# Side-chain swaps in an antibody against a fish ASC protein

The surface covered by the binder was largely helical, with an exposed phenylalanine and a leucine set among acidic and basic side chains. It belonged to the apoptosis-associated speck-like protein containing a CARD (ASC) from Clupeoidei, and the binder was an antibody Fv. All structures and outcomes were computed, and none was checked by experiment.

Target sequence: MAVNSLDLLFRTLDDLESEDLKRFRTYLFDSEGNMEGFEPIPKGKLEDSDATDVASKMKEAYGGEGSVKMTLTILRKMNLNNLADKLERDAAESGKREGETVTHSTHAHV

Starting design: VH: EVQLVQSGAEVKKPGSSVKVSCKASGYPVNKHYLHWVRQAPGQSLEWIGYILDGLGLIDYNQKFKNRATLTVDNPTNTAYMELSSLRSEDTAFYYCVNRQKRLQYWGQGTLVTVSS VL: DIQLTQSPSTLSASVGDRVTITCRASESLDYYGGDDLTWFQQKPGKAPKLLMYATSKLHSGVPSRFSGSGSGTEFTLTISSLQPDDFATYYCQQEKNSLWSFGQGTKVEVK

Predicted structure:
């Protein structure tokens, strides 16, 4: 129905430079309460994870909607606001499609 | 260095199927988008679909949804595109395309000729 | 489906000319950071080569005579002074939601 949350997550994470992905992983395992309502992912699960692994582990830990919210929060904390704005826009388009009587985001366009 | 090497040209009859291979080197093919695109002689580029096997994501151009199948064989780091119920208008160059970091790496193309 | 329409379909030009190719999208391609449109160069018998990405960023090794601009639904590729190596067909492409589409191409040929 809506755009797949794993697709949204991966496109966002794939746009990160390697150093930024490393910083992103650090925010995910930070145990301090700076991420209200979300439990950190244990560092051992994230060590040396690539964008594919991070996306999968976030979906497992937070679900689809939670993963998008967490990613937005982290990108804002990293001052990567252009990526956060893009993700926010893409997620909003997914929400609009949920209200449609037809169509799913998995169909291709020519 | 990312490289995509595709299988050789094929001649097929209408109604049959073709399976084009795309061997990746320099990166794990299951961890990045792999798109398939074709170009009929004298025509524009046409998107077939993508696969991101590591996340279980596959999507197709609606035109090809019932005829195209995208797969990945992880041990050989090779992707495949299979197109069934071939018609003469399926004659084209078929390309695999790796997308990562907003850049695209294209295979060399595989000519598939469908003739009666 | 996001349709991309290029103009002109064919362009006759001489070495040294300024060449402009337009790509129009059927709906907005807006992305912050920004960059929604990719350009390819293709010569006969060859795979398309990435020329520009993110609307205005040159791919590695592409001469600075190429430039791109645009936003929303309107995008241009400009060659400031056409060189012999630039006679080719040019395609625009969009990637919104990982669902690709391509313009029909613009052939730049010798006048």

Binder residues carry H: for the heavy chain or L: for the light chain, and target residues have no prefix. Numbering is sequential along each chain rather than by an antibody scheme.

## 1. Trial at H:Asp59

The first swap was H:aspartate 59 to isoleucine, in CDR-H2, where the aspartate had no stable contact with the target. The predicted effect was positive, and the variant became the running best. The isoleucine lay against Ala108, while L:Asn97 and L:Leu99 gained contacts with Val3 and Met1. A nonpolar side chain may have suited this edge of the interface better than a charge.

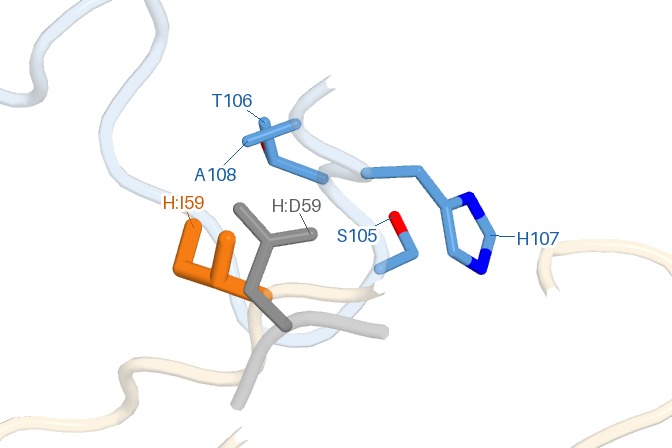
H:aspartate 59 (gray) to isoleucine (orange), with target residues Ser105 to Ala108 in blue. Throughout, dashed lines are the polar contacts of just the one model drawn; the discussion ignores those that don't recur across predictions.

## 2. Trial at H:Lys31 and L:Asp36

H:lysine 31 to methionine was paired with L:aspartate 36 to arginine. The CDR-H1 lysine had formed salt bridges with Asp50 and Asp53, and the CDR-L1 aspartate with Arg11. The variant scored far below the running best and could not be placed reliably on the target. Both swaps removed complementary charges, so either could have been responsible.

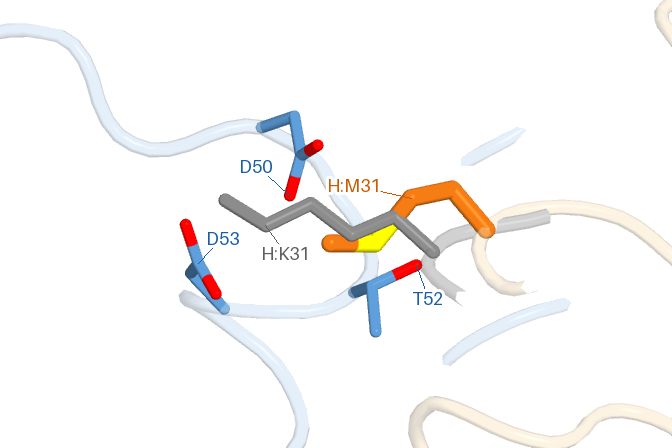
H:lysine 31 to methionine, with Asp50, Thr52 and Asp53.

## 3. Trial at H:Leu52 and H:Arg99

This trial combined H:leucine 52 to tyrosine with H:arginine 99 to methionine. The leucine had rested on Phe10, and the CDR-H3 arginine, although close to Arg11, had bridged to Asp14 and Asp15. The design was predicted to bind far worse. No dependable complex emerged, but lost charge pairing or a poorly accommodated hydroxyl near Phe10 was a plausible cause.

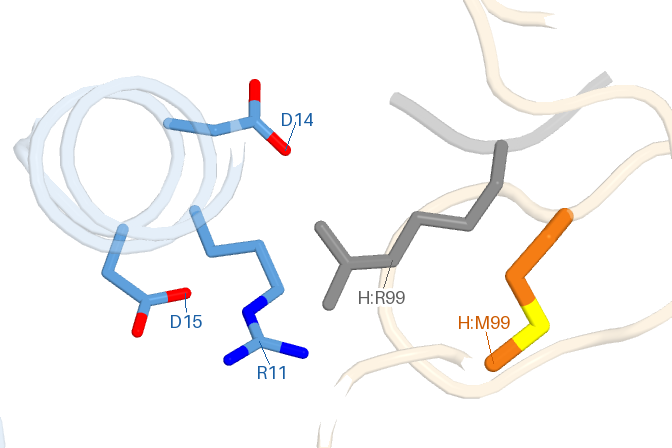
H:arginine 99 to methionine, with Arg11, Asp14 and Asp15.

## 4. Trial at H:Leu57 and H:Ile58

In CDR-H2, H:leucine 57 to glutamine accompanied H:isoleucine 58 to lysine. The leucine had covered Leu6 and Asp7, whereas the isoleucine only grazed the loop around Thr103. The predicted effect was strongly negative. The binder shifted, the glutamine retained Asp7 but lost Leu6, and CDR-H3 lost bonds to Asp14. Reduced hydrophobic contact probably contributed, although the lysine's part could not be separated.

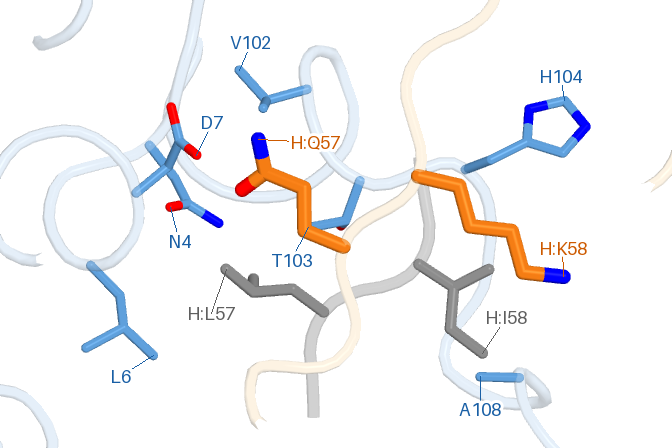
H:leucine 57 to glutamine and H:isoleucine 58 to lysine, with Leu6, Asp7, Thr103 and Ala108.

## 5. Trial at H:Leu52 and L:Glu95

H:leucine 52 to phenylalanine, beside Phe10, came with L:glutamate 95 to alanine, at a CDR-L3 position with a backbone hydrogen bond to Arg11. The pair scored level with the running best and was not kept. The ring reached Thr52 as well as Phe10, but the binder moved, losing the Arg11 bond and the bridge from H:Arg99 to Asp14. Gains and losses may have cancelled.

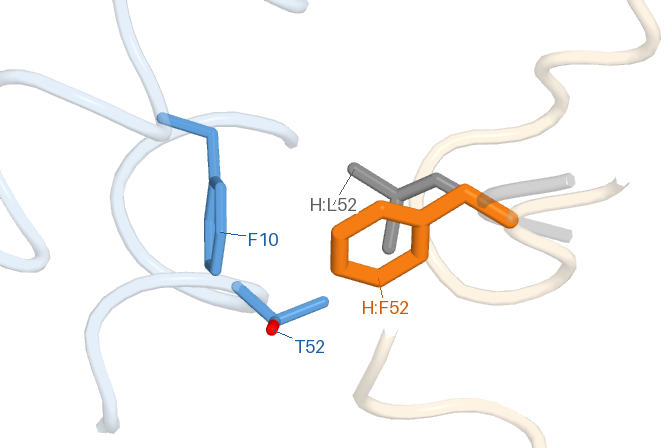
H:leucine 52 to phenylalanine, with Phe10 and Thr52.

## 6. Trial at H:Gly56

H:glycine 56 to alanine altered a CDR-H2 residue that only brushed His104. Predicted binding was essentially unchanged, and the glycine stayed. The added methyl group found no lasting partner, which probably explained its small effect.

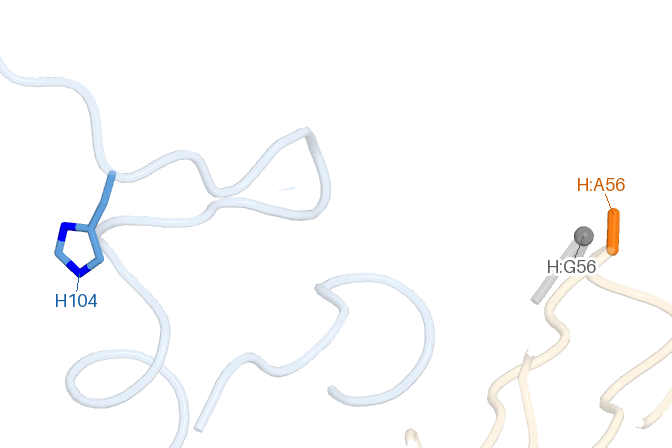
H:glycine 56 to alanine, with His104.

## 7. Trial at H:Leu52 and H:Gly54

H:leucine 52 to phenylalanine returned, now with H:glycine 54 to leucine. The original leucine had contacted Phe10, and the glycine had no regular partner. This design was predicted to bind better, and both swaps were carried forward. H:Phe52 spanned Phe10 and Thr52, H:Leu54 lay across Thr52 and Ser56, and H:Leu55 gained a backbone hydrogen bond to Lys59. The broader nonpolar face apparently outweighed losses that included the bridge from H:Arg99 to Asp15, though neither swap was tested alone.

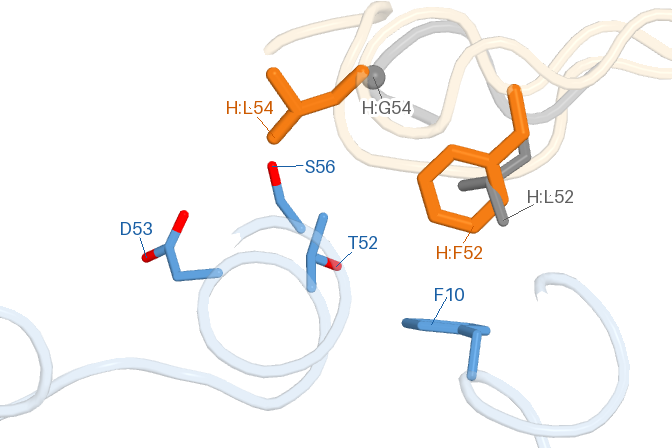
H:leucine 52 to phenylalanine and H:glycine 54 to leucine, with Phe10, Thr52, Asp53 and Ser56.

## 8. Trial at L:Tyr32 and L:Leu37

CDR-L1 received L:tyrosine 32 to glycine and L:leucine 37 to phenylalanine. The tyrosine had leaned on Lys86, while the leucine had no persistent target contact. The variant scored above the running best and replaced it. In a shifted pose, the glycine backbone hydrogen-bonded to Asp90, and the phenylalanine still had no target partner. Removing the tyrosine ring may have let the loop approach this helix, but an indirect effect of L:Phe37 was also possible.

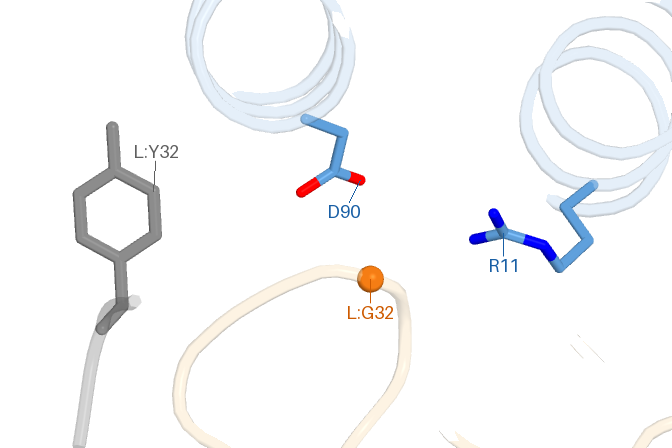
L:tyrosine 32 to glycine, with Arg11 and Asp90, the old binder laid onto the new pose.

## 9. Trial at H:Leu55 and L:Ser98

H:leucine 55 to tyrosine was tried with L:serine 98 to threonine. The leucine had nestled among Phe10, Ala55 and Ser56, and the CDR-L3 serine had hydrogen-bonded to Asp7. The result scored far below the running best. The tyrosine lay over Leu6, Asp7 and Phe10, the threonine bonded to Arg11, and neighbouring binder residues lost contacts with Thr52 and Ser56. The larger ring may have displaced CDR-H2, although the threonine could have contributed.

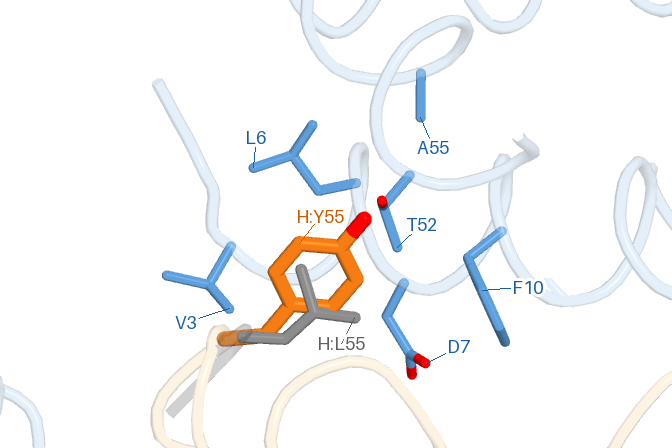
H:leucine 55 to tyrosine, with Leu6, Asp7, Phe10 and Ala55, the old binder laid onto the new pose.

## 10. Trial at H:Leu57

H:leucine 57 to tyrosine was made alone, at the position covering Leu6 and Asp7. Its predicted effect was sharply negative. With no trustworthy pose, contacts could not explain the result, though the ring may have been too bulky for the existing fit.

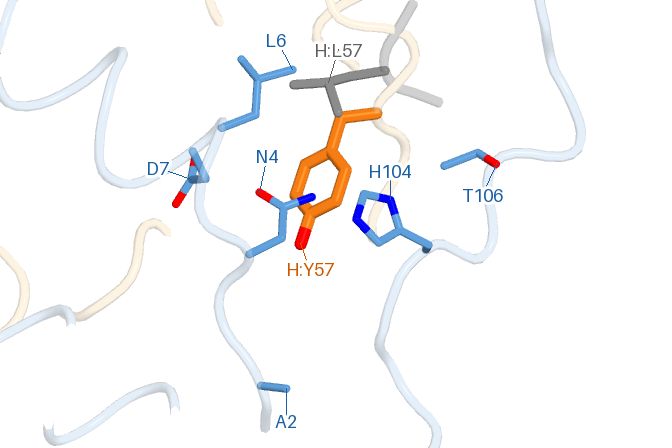
H:leucine 57 to tyrosine, with Asn4, Leu6 and Asp7.

## 11. Trial at H:Ile59 and L:Lys96

H:isoleucine 59 to aspartate reversed the first swap and was joined by L:lysine 96 to glutamate. By now the isoleucine only skimmed Asn4, and the lysine had no stable partner. The design was predicted to bind worse. The glutamate bridged to Arg97, but the aspartate made only faint contact with His104 and Thr106, and H:Leu54 left Ser56 as the binder moved. This was consistent with a nonpolar preference at H:59, without isolating it.

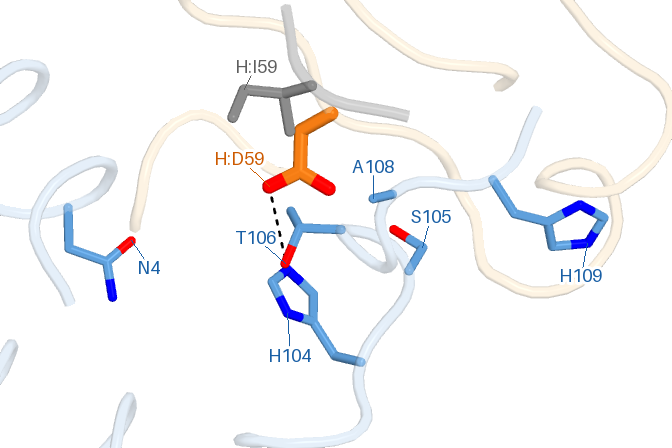
H:isoleucine 59 to aspartate, with Asn4, His104 and Thr106.

## 12. Trial at H:Gly56 and L:Asn97

H:glycine 56 to glutamine was combined with L:asparagine 97 to aspartate. The glycine had lightly touched Lys59, and the asparagine Val3, Asp7 and Arg11. The predicted effect was neutral, and neither swap was kept. In an altered pose, the glutamine hydrogen-bonded to Lys59 and the aspartate bridged to Arg11 and Arg97. These bonds may only have repaid the cost of removing water from the polar groups.

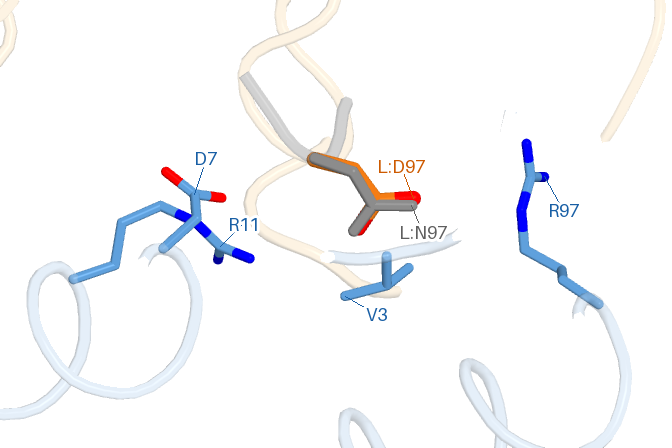
L:asparagine 97 to aspartate, with Val3, Asp7, Arg11 and Arg97.

## 13. Trial at H:Leu55

H:leucine 55 to lysine changed the side chain lying against Phe10, Ala55 and Ser56. The variant was predicted to bind far worse, and its position on the target was uncertain. A positive charge was probably ill suited to a partly nonpolar site beside Lys59.

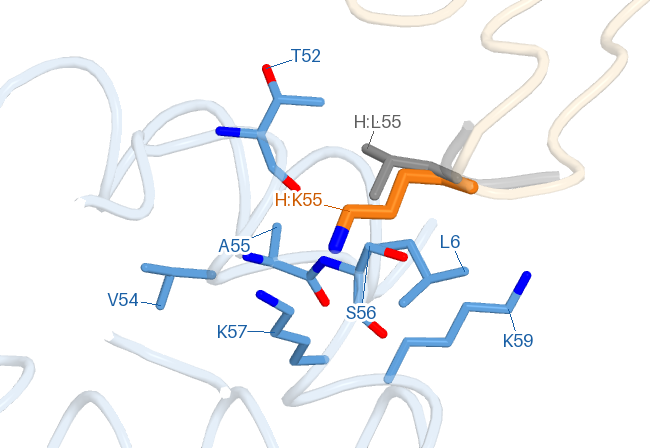
H:leucine 55 to lysine, with Ala55, Ser56 and Lys59, the variant laid onto the earlier design's pose.

## 14. Trial at H:Tyr33 and L:Gly32

H:tyrosine 33 to asparagine came with L:glycine 32 to asparagine. The CDR-H1 tyrosine had hydrogen-bonded to Asp7 and pressed against Phe10, and the glycine had bonded to Asp90. The pair scored far below the running best. After a shift, L:Asn32 kept the Asp90 bond and added one to Ser94, but H:Asn33 scarcely reached Asp7 or Phe10. Loss of the tyrosine seemed the likelier cause, although it was not isolated.

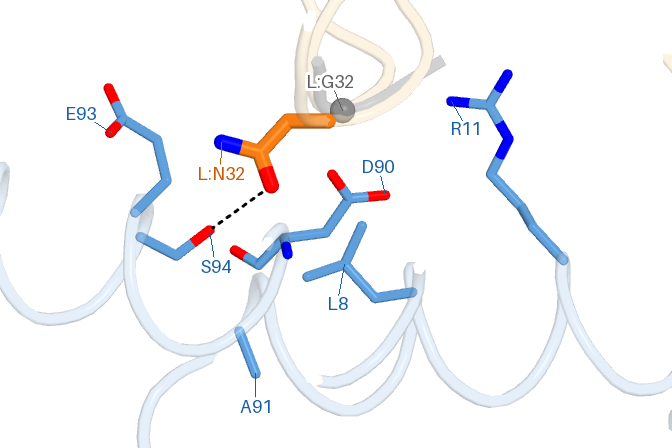
L:glycine 32 to asparagine, with Asp90, Glu93 and Ser94.

## 15. Trial at H:Leu57 and L:Tyr31

H:leucine 57 to tyrosine was repeated alongside L:tyrosine 31 to arginine. The leucine had covered Leu6 and Asp7, and the CDR-L1 tyrosine had rested on Arg89. The predicted effect was negative. Here H:Tyr57 contacted Val3, Leu6 and Asp7, and the arginine met Glu93, but the binder shifted and H:Leu54 lost Ser56. Accommodating the ring may have cost contact elsewhere, though the arginine's role remained unresolved.

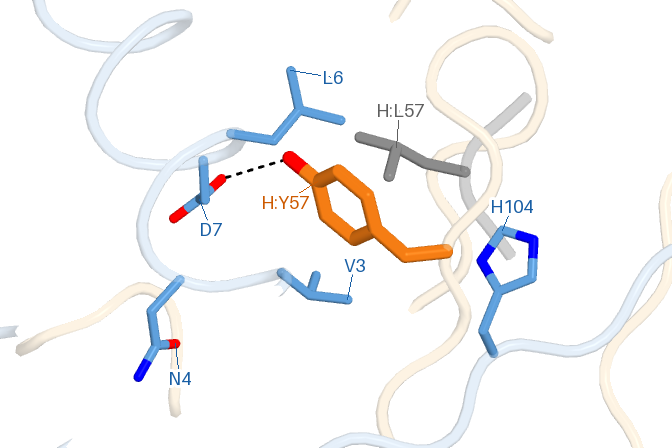
H:leucine 57 to tyrosine, with Val3, Leu6 and Asp7.

## The best design and the target's preferences

The best design came from trial 8 and scored far above the start. It carried H:Phe52, H:Leu54, H:Ile59, L:Gly32 and L:Phe37.

Final design: VH: EVQLVQSGAEVKKPGSSVKVSCKASGYPVNKHYLHWVRQAPGQSLEWIGYIFDLLGLIIYNQKFKNRATLTVDNPTNTAYMELSSLRSEDTAFYYCVNRQKRLQYWGQGTLVTVSS VL: DIQLTQSPSTLSASVGDRVTITCRASESLDYGGGDDFTWFQQKPGKAPKLLMYATSKLHSGVPSRFSGSGSGTEFTLTISSLQPDDFATYYCQQEKNSLWSFGQGTKVEVK

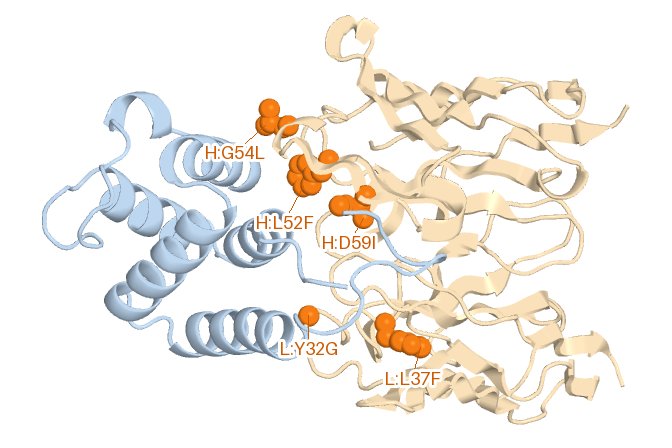
The final complex, with the target pale blue, the binder pale orange and side chains that differ from the start as orange spheres.

The predictions favored a hydrophobic CDR-H2 face over Leu6, Phe10 and the helix bearing Thr52 and Ser56, with phenylalanine at H:52, leucines at H:54, H:55 and H:57, and nonpolar H:Ile59 at the edge. Beside it, H:Tyr33 supplied a ring for Phe10 and, like L:Ser98, a hydrogen bond for Asp7. Basic side chains suited the acidic rim, where H:Lys31 paired with Asp50 and Asp53, H:Lys101 with Asp14, and H:Arg102 with Asp15. In CDR-L1, glycine at L:32 was favored together with L:Phe37.

The predictions most directly disfavored lysine at H:55 and tyrosine at H:57. Paired swaps also argued against tyrosine at H:55, glutamine at H:57, shortening H:Tyr33 and removing the charges of H:Lys31 or H:Arg99. Extra polar bonds at the periphery brought no predicted gain in several variants, so preserving the fit around Phe10 appeared to matter more.